Designing a minibinder against a DinB family protein

A tryptophan on a strand, with a histidine and a lysine close by, was the landmark of this site on a DinB family protein from Actinomycetes. The starting binder, a helical chain of 76 residues, met it through its second and third helices. All structures were computed, and each effect on binding was a judgment drawn from a model's assessment of the interface, never a measurement.

Target sequence: MTIGQAGERDLLEEMVDIQRDQISGILEGLDDDEARRKLVPSLTTPMGLVKHATFVEKVWFHSRVANVSRKELGLPDTVDESFVLDAEDTVESVRAAHLDACTRSREIAAAHELDEEYPWHGKSVTLRFVYVHMIQELARHAGHGDILVEQIQAARTA

Starting binder: GPHMSEAEADRAFEEFYRAARRAVREARAAGGPTEDDLEDIVSQYIDAFEEFAKENGFEITPLYYTAMLLKMVGLI

In silico complex, binder last:
Amino acid sequence: MTIGQAGERDLLEEMVDIQRDQISGILEGLDDDEARRKLVPSLTTPMGLVKHATFVEKVWFHSRVANVSRKELGLPDTVDESFVLDAEDTVESVRAAHLDACTRSREIAAAHELDEEYPWHGKSVTLRFVYVHMIQELARHAGHGDILVEQIQAARTA
Amino acid sequence: GPHMSEAEADRAFEEFYRAARRAVREARAAGGPTEDDLEDIVSQYIDAFEEFAKENGFEITPLYYTAMLLKMVGLI
């Protein structure tokens, strides 16, 4: 059965996995110096985008869905901090951490139904909402990554 | 009756959305907001729109709520 005929759960899972692959793919073929390159005024770098995607996995699945505090997970307090690079970060280590977070997110999500609700600032969000939000969030950042990689590759041939 | 159409609700919501976007940008410019800080900001605008919708007879369906929430959370 093709993905275009899949049920809602299977479609959402496939779509978020497509975006996870696109995020990880930002770093394919880059060395560590290129992955850290600052090409825009913000903190956004190829490596920072993948670190941020790992942070987003942890916020939504590891923390909200699994009901584990951000402090217990060791998450940074601010969004800007989620893009910050450590001196020890490499393309390999950052991609591995992202893959591990995605694997854990899938394990967590597998125990929950799409209509299950989680607290959000006096309101609720469903697992369905989490999938749709992850898809939109990751797709935007994958697009940011595509443009940064294009600039890096152009600089190689200059 | 006094019920607001979905098209009228959409136009009104856009004003709440634009105000939320300005507030998020101002908080970022002031420096150091937490993710919870930004979520609190957008949630207040969601609350305000929900009250406005109630006062004007627009029933927020689950689909409308989900779309509204996705748009607001997307500001963060």

Each mutant was built on the baseline, the best design up to that point. Mutations always refer to the binder.

1. Asp40→Thr and Ser43→Asp changed helix 2, where Asp40 hydrogen-bonded to target His121 and Ser43 lay against target Trp120 and His121. This variant was predicted to bind about as strongly as the baseline and was not kept. Asp43 added a salt bridge to target Lys123, while Thr40 gave up the hydrogen bond, so the changes may have cancelled.

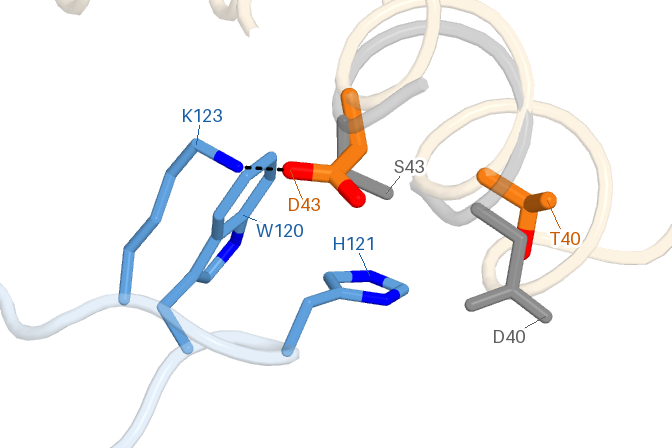
Ser43→Asp and Asp40→Thr near target Trp120, His121 and Lys123, with old side chains gray, new ones orange and target residues blue. Throughout, dashed lines are the polar contacts of just the one model drawn; some don't hold up in repeat predictions, and the text doesn't count them.

2. Glu35→Leu and Asp47→Ser replaced two helix 2 acids. Glu35 had rested against target Arg70 and Val79, and Asp47 had formed a salt bridge with target Lys123. With these mutations, the binder was expected to bind far more tightly, and both were carried forward. Leu35 reached target Phe55 and Val59 while keeping the backbone hydrogen bond to target Asp77, and Ser47 hydrogen-bonded to Lys123. Leucine plausibly suited that hydrophobic patch better than a charged group did.

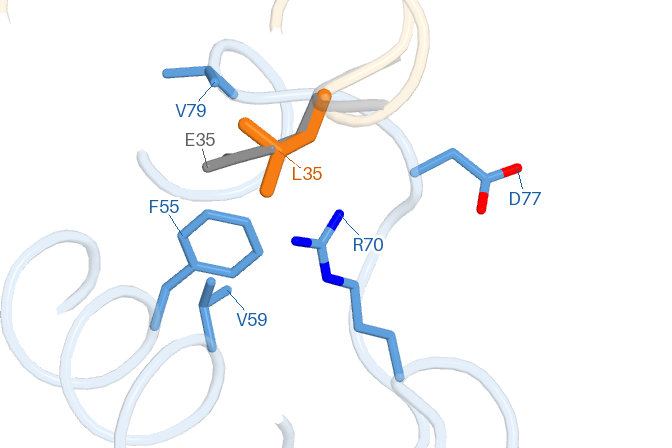
Glu35→Leu among target Phe55, Val59, Arg70, Asp77 and Val79.

3. Phe58→Tyr, Thr66→Asp and Leu69→Pro came together. Loop residue Phe58 had no lasting hold on the target; in helix 3, Thr66 grazed target Phe129 and Leu69 nestled against target Trp120, Val125 and Phe129. The predicted effect was weaker binding, so the baseline stood. Pro69 retained only Phe129. Lost hydrophobic contact and proline's tendency to distort helices offered a reasonable explanation.

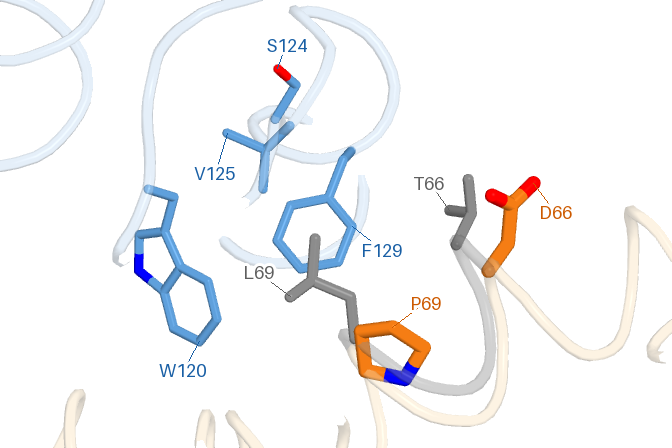
Leu69→Pro and Thr66→Asp near target Trp120, Ser124, Val125 and Phe129.

4. Gly32→Asn, Asp40→Gly and Ser43→Ala altered a loop residue that brushed target Thr78 and two residues hydrogen-bonded to target His121. Following these mutations, predicted binding was enhanced, and all three joined the baseline. Asn32 settled against Thr78, Ala43 lay against target Trp120 and His121, and Gly40 only skimmed the histidine. Small side chains may have fitted these rings more comfortably, though no single mutation could be credited.

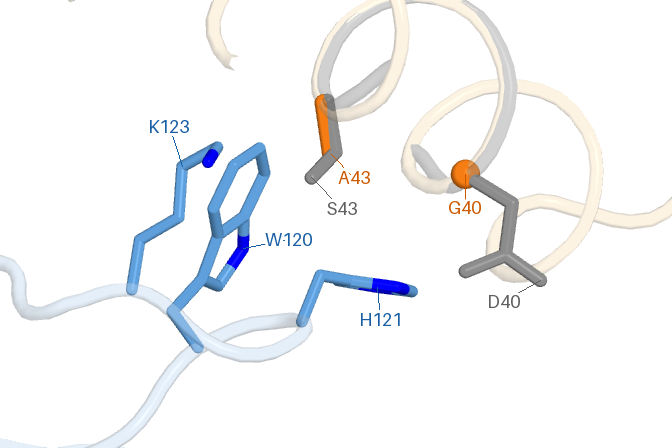
Ser43→Ala and Asp40→Gly beside target Trp120, His121 and Lys123.

5. Ala43→Pro and Ser47→Asp changed the alanine facing target Trp120 and His121 and the serine bonded to target Lys123. For this binder, modelled association was strongly disfavored relative to the baseline, and it was dropped. Asp47 regained its salt bridge, but Pro43 lost Trp120. Proline lacks the amide hydrogen needed for helical hydrogen bonding and may have bent helix 2.

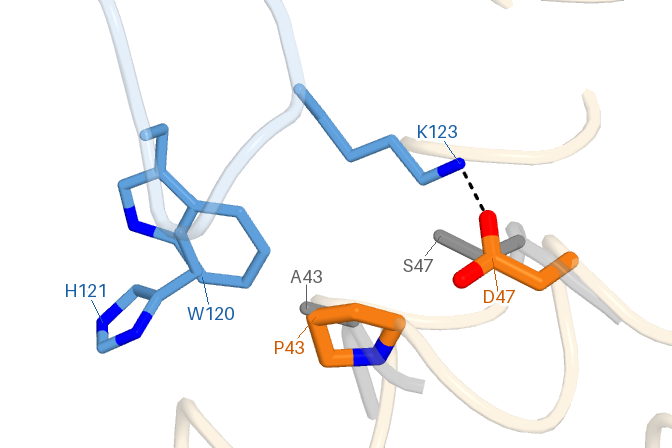
Ala43→Pro and Ser47→Asp with target Trp120, His121 and Lys123.

6. Glu39→Arg and Val73→Ala touched both interface helices. Glu39 had formed a salt bridge with target Arg70, hydrogen-bonded to target His121 and leaned on target Trp120. Val73 had sat among target Trp60, Trp120, Phe129 and His133. The variant was predicted to bind far less strongly and was discarded. It could not be placed reliably on the target, so any explanation was tentative: Arg39 might have repelled Arg70, and alanine might have left a gap among the rings.

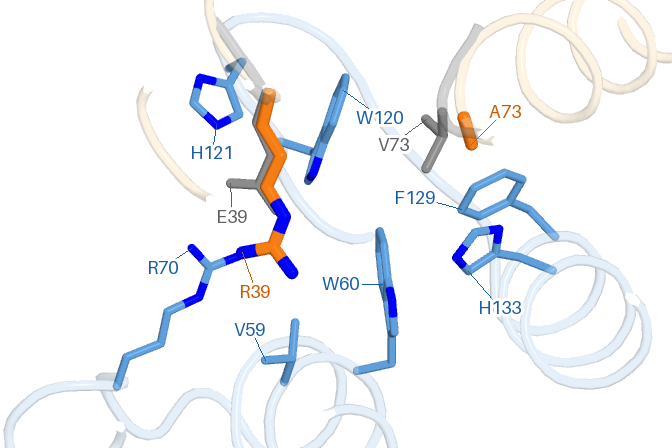
Glu39→Arg and Val73→Ala laid onto the earlier design's pose, near target Arg70, Trp60, Trp120, His121 and Phe129.

7. Glu39→Thr and Val73→Leu revisited those positions, alongside Leu70→Phe. Binder Leu70 had contacted target Phe129, Val132 and His133, with a backbone hydrogen bond to target Gln136. With these three mutations, the binder was expected to bind much less tightly, and none was kept. Again its position on the target was uncertain. Losing the acid or crowding helix 3 with larger side chains could each have contributed.

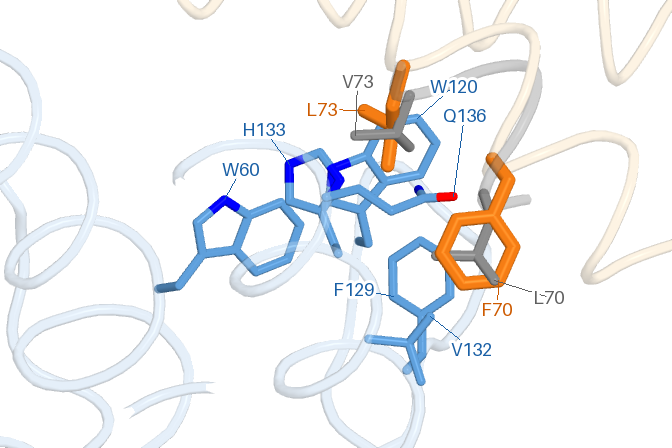
Leu70→Phe and Val73→Leu with target Trp60, Trp120, Phe129, Val132, His133 and Gln136.

8. Pro33→Gln, Ile46→Leu and Leu69→Phe changed a loop residue grazing target Thr78, a helix 2 residue against target Lys123, and the leucine against target Trp120, Val125 and Phe129. The expected effect was weaker binding, leaving the baseline in place. Phe69 kept those partners and added Lys123, while the other two positions kept theirs. The contacts did not explain the decline, although a rigid ring may have fitted less well than leucine.

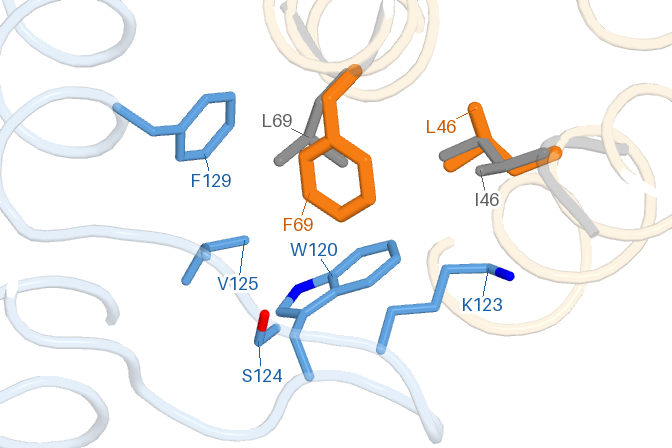
Leu69→Phe and Ile46→Leu near target Trp120, Lys123, Val125 and Phe129.

9. Ile46→Leu, beside target Lys123, was now paired with Leu70→Ser, at the residue meeting target Phe129, Val132, His133 and Gln136. Following these mutations, computed binding was essentially unaltered, and neither was adopted. Leu46 still met Lys123, whereas Ser70 made only glancing contacts. Binder Leu70 thus seemed less important than its many neighbours implied.

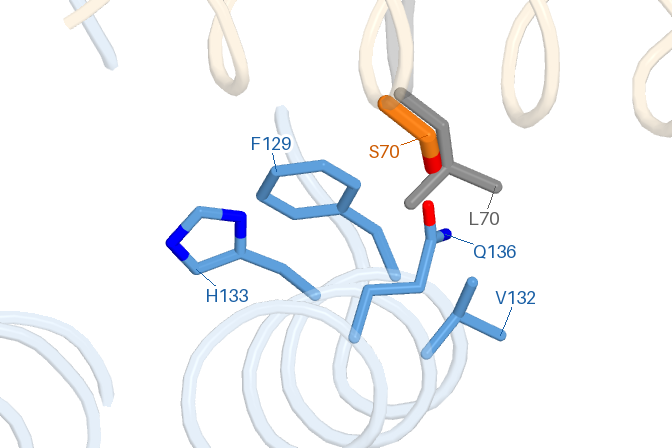
Leu70→Ser facing target Phe129, Val132, His133 and Gln136.

10. Arg22→Glu changed a helix 1 residue with no regular target partner, and Gly74→Pro changed one near the end of helix 3 that skimmed target Gln136 and Arg140. For this binder, predicted association was favored over the baseline, and both mutations were retained. Pro74 rested against target His133, while Glu22 stayed out of the interface. Near a helix end, proline could plausibly add contact with little disruption, though the charge reversal might also have helped.

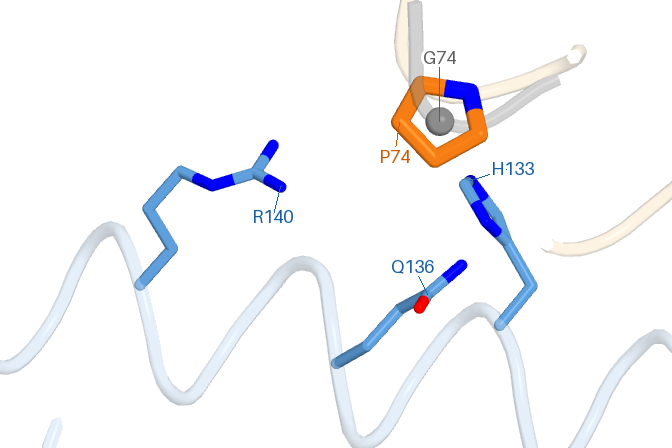
Gly74→Pro near target His133, Gln136 and Arg140.

11. Leu35→Glu and Gly40→Asp restored two starting residues, replacing the leucine against target Phe55, Val59 and Arg70 and the glycine near target His121. This variant was predicted to bind less strongly and was set aside. Glu35 formed a salt bridge with Arg70 but lost Val59, and Asp40 recovered its hydrogen bond. Together with mutant 2, this suggested that hydrophobic contact here was worth more than added polar bonds.

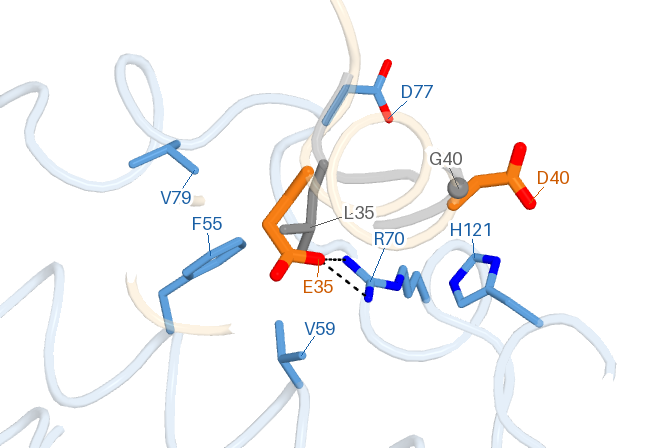
Leu35→Glu and Gly40→Asp with target Phe55, Val59, Arg70, Val79 and His121.

12. Thr34→Ser trimmed a loop residue lying against target Asp77, and Glu51→Arg reversed a helix 2 charge with no persistent target contact. With this pair, the binder was expected to bind about as tightly, so the baseline stayed. Ser34 still met Asp77 and Arg51 found no partner, suggesting that threonine's methyl group mattered little.

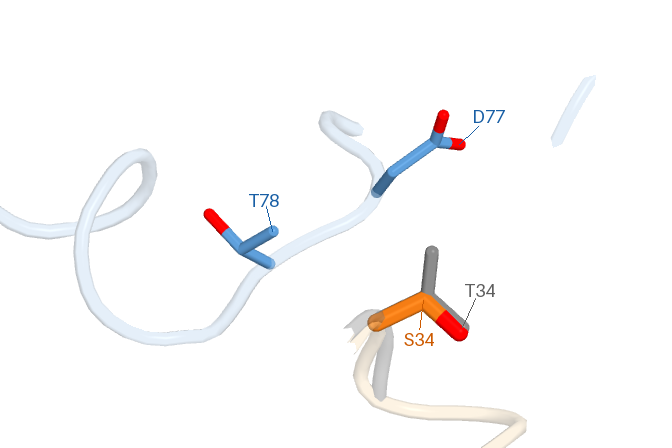
Thr34→Ser beside target Asp77 and Thr78.

13. Asp36→Gln, Glu39→Gln and Ile76→Trp were combined. Asp36 had brushed target Arg70 and His121, Glu39 had bonded to both, and terminal Ile76 had grazed target Val79. The predicted effect was much weaker binding, and the mutant was rejected. Gln36 lay against Arg70 and Trp76 reached target Trp60. Gln39 kept the His121 hydrogen bond but lost the salt bridge, which pointed to a role for charge, as in mutants 6 and 7.

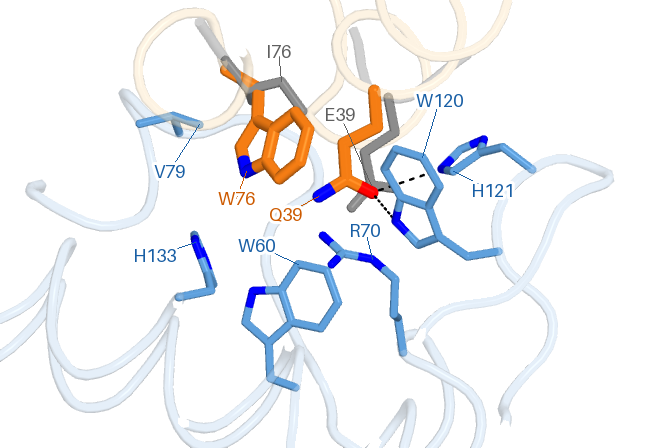
Glu39→Gln and Ile76→Trp with target Trp60, Arg70, Val79, Trp120 and His121.

14. Ala12→Val, in helix 1 and outside the interface, accompanied Thr34→Ser next to target Asp77. Following these mutations, modelled binding was about the same, and neither was kept. Val12 gained no partner and Ser34 preserved its contact, consistent with mutant 12.

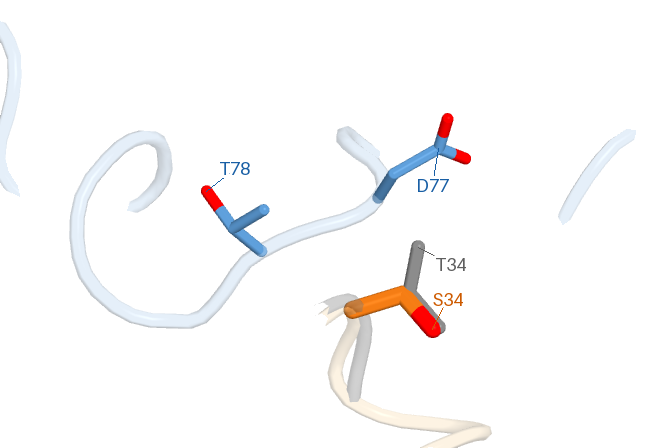
Thr34→Ser with target Asp77 and Thr78.

15. Thr34→Lys and Pro74→Thr replaced the residues against target Asp77 and His133, respectively. For this binder, computed association was disfavored relative to the baseline, which remained. Lys34 touched Asp77 without forming a salt bridge. Thr74 lost His133 and, like the original glycine, only skimmed target Gln136 and Arg140, supporting the inference that proline's contact was useful.

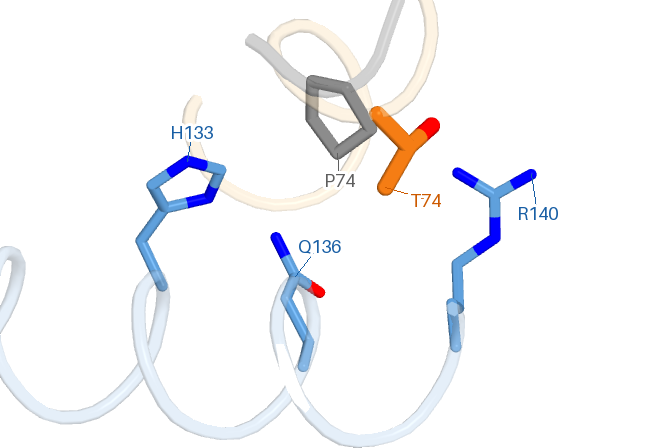
Pro74→Thr near target His133, Gln136 and Arg140.

16. Ser47→Leu and Leu69→Tyr changed the serine bonded to target Lys123 and the leucine against target Trp120, Val125 and Phe129. This variant was predicted to bind far less strongly and was not kept. Leu47 touched Lys123 but could not hydrogen-bond through its side chain, and binder Ile46 lost that lysine. Tyr69 kept leucine's partners, yet its bulk may have been awkward there, as suspected for phenylalanine.

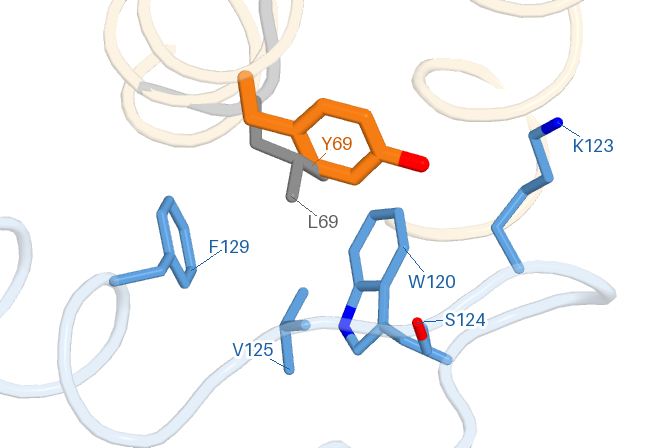
Leu69→Tyr among target Trp120, Lys123, Ser124, Val125 and Phe129.

The best design overall was mutant 10, carrying Arg22→Glu, Gly32→Asn, Glu35→Leu, Asp40→Gly, Ser43→Ala, Asp47→Ser and Gly74→Pro. Its interface was modelled with confidence, and it was predicted to bind far more strongly than the starting design.

Final binder: GPHMSEAEADRAFEEFYRAAREAVREARAAGNPTLDDLEGIVAQYISAFEEFAKENGFEITPLYYTAMLLKMVPLI

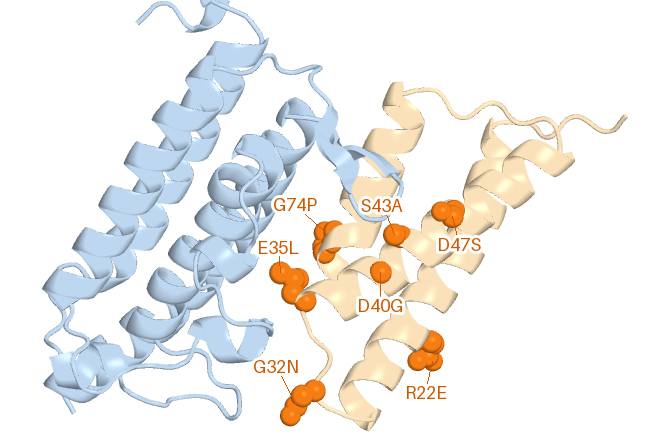
The final complex, with the target pale blue, the binder pale orange and side chains that differ from the start as orange spheres.

Because mutations always came in groups, preferences at single positions remained inferences. On binder helix 2, the predictions favored leucine at 35 against target Phe55 and Val59, glutamate at 39 between target Arg70 and His121, and small residues at 40 and 43 near target His121 and Trp120. Serine at 47 suited target Lys123, which also paired with binder Glu50. On helix 3, they favored medium-sized aliphatic side chains, Leu69 and Val73, against target Trp120 and Phe129, and proline at 74 against target His133. Serine appeared tolerable at binder positions 34 and 70. The predictions argued against removing the negative charge at 39, resizing Val73, placing aromatic rings at 69, putting proline at 43 or 69, and trading hydrophobic contact for an extra salt bridge.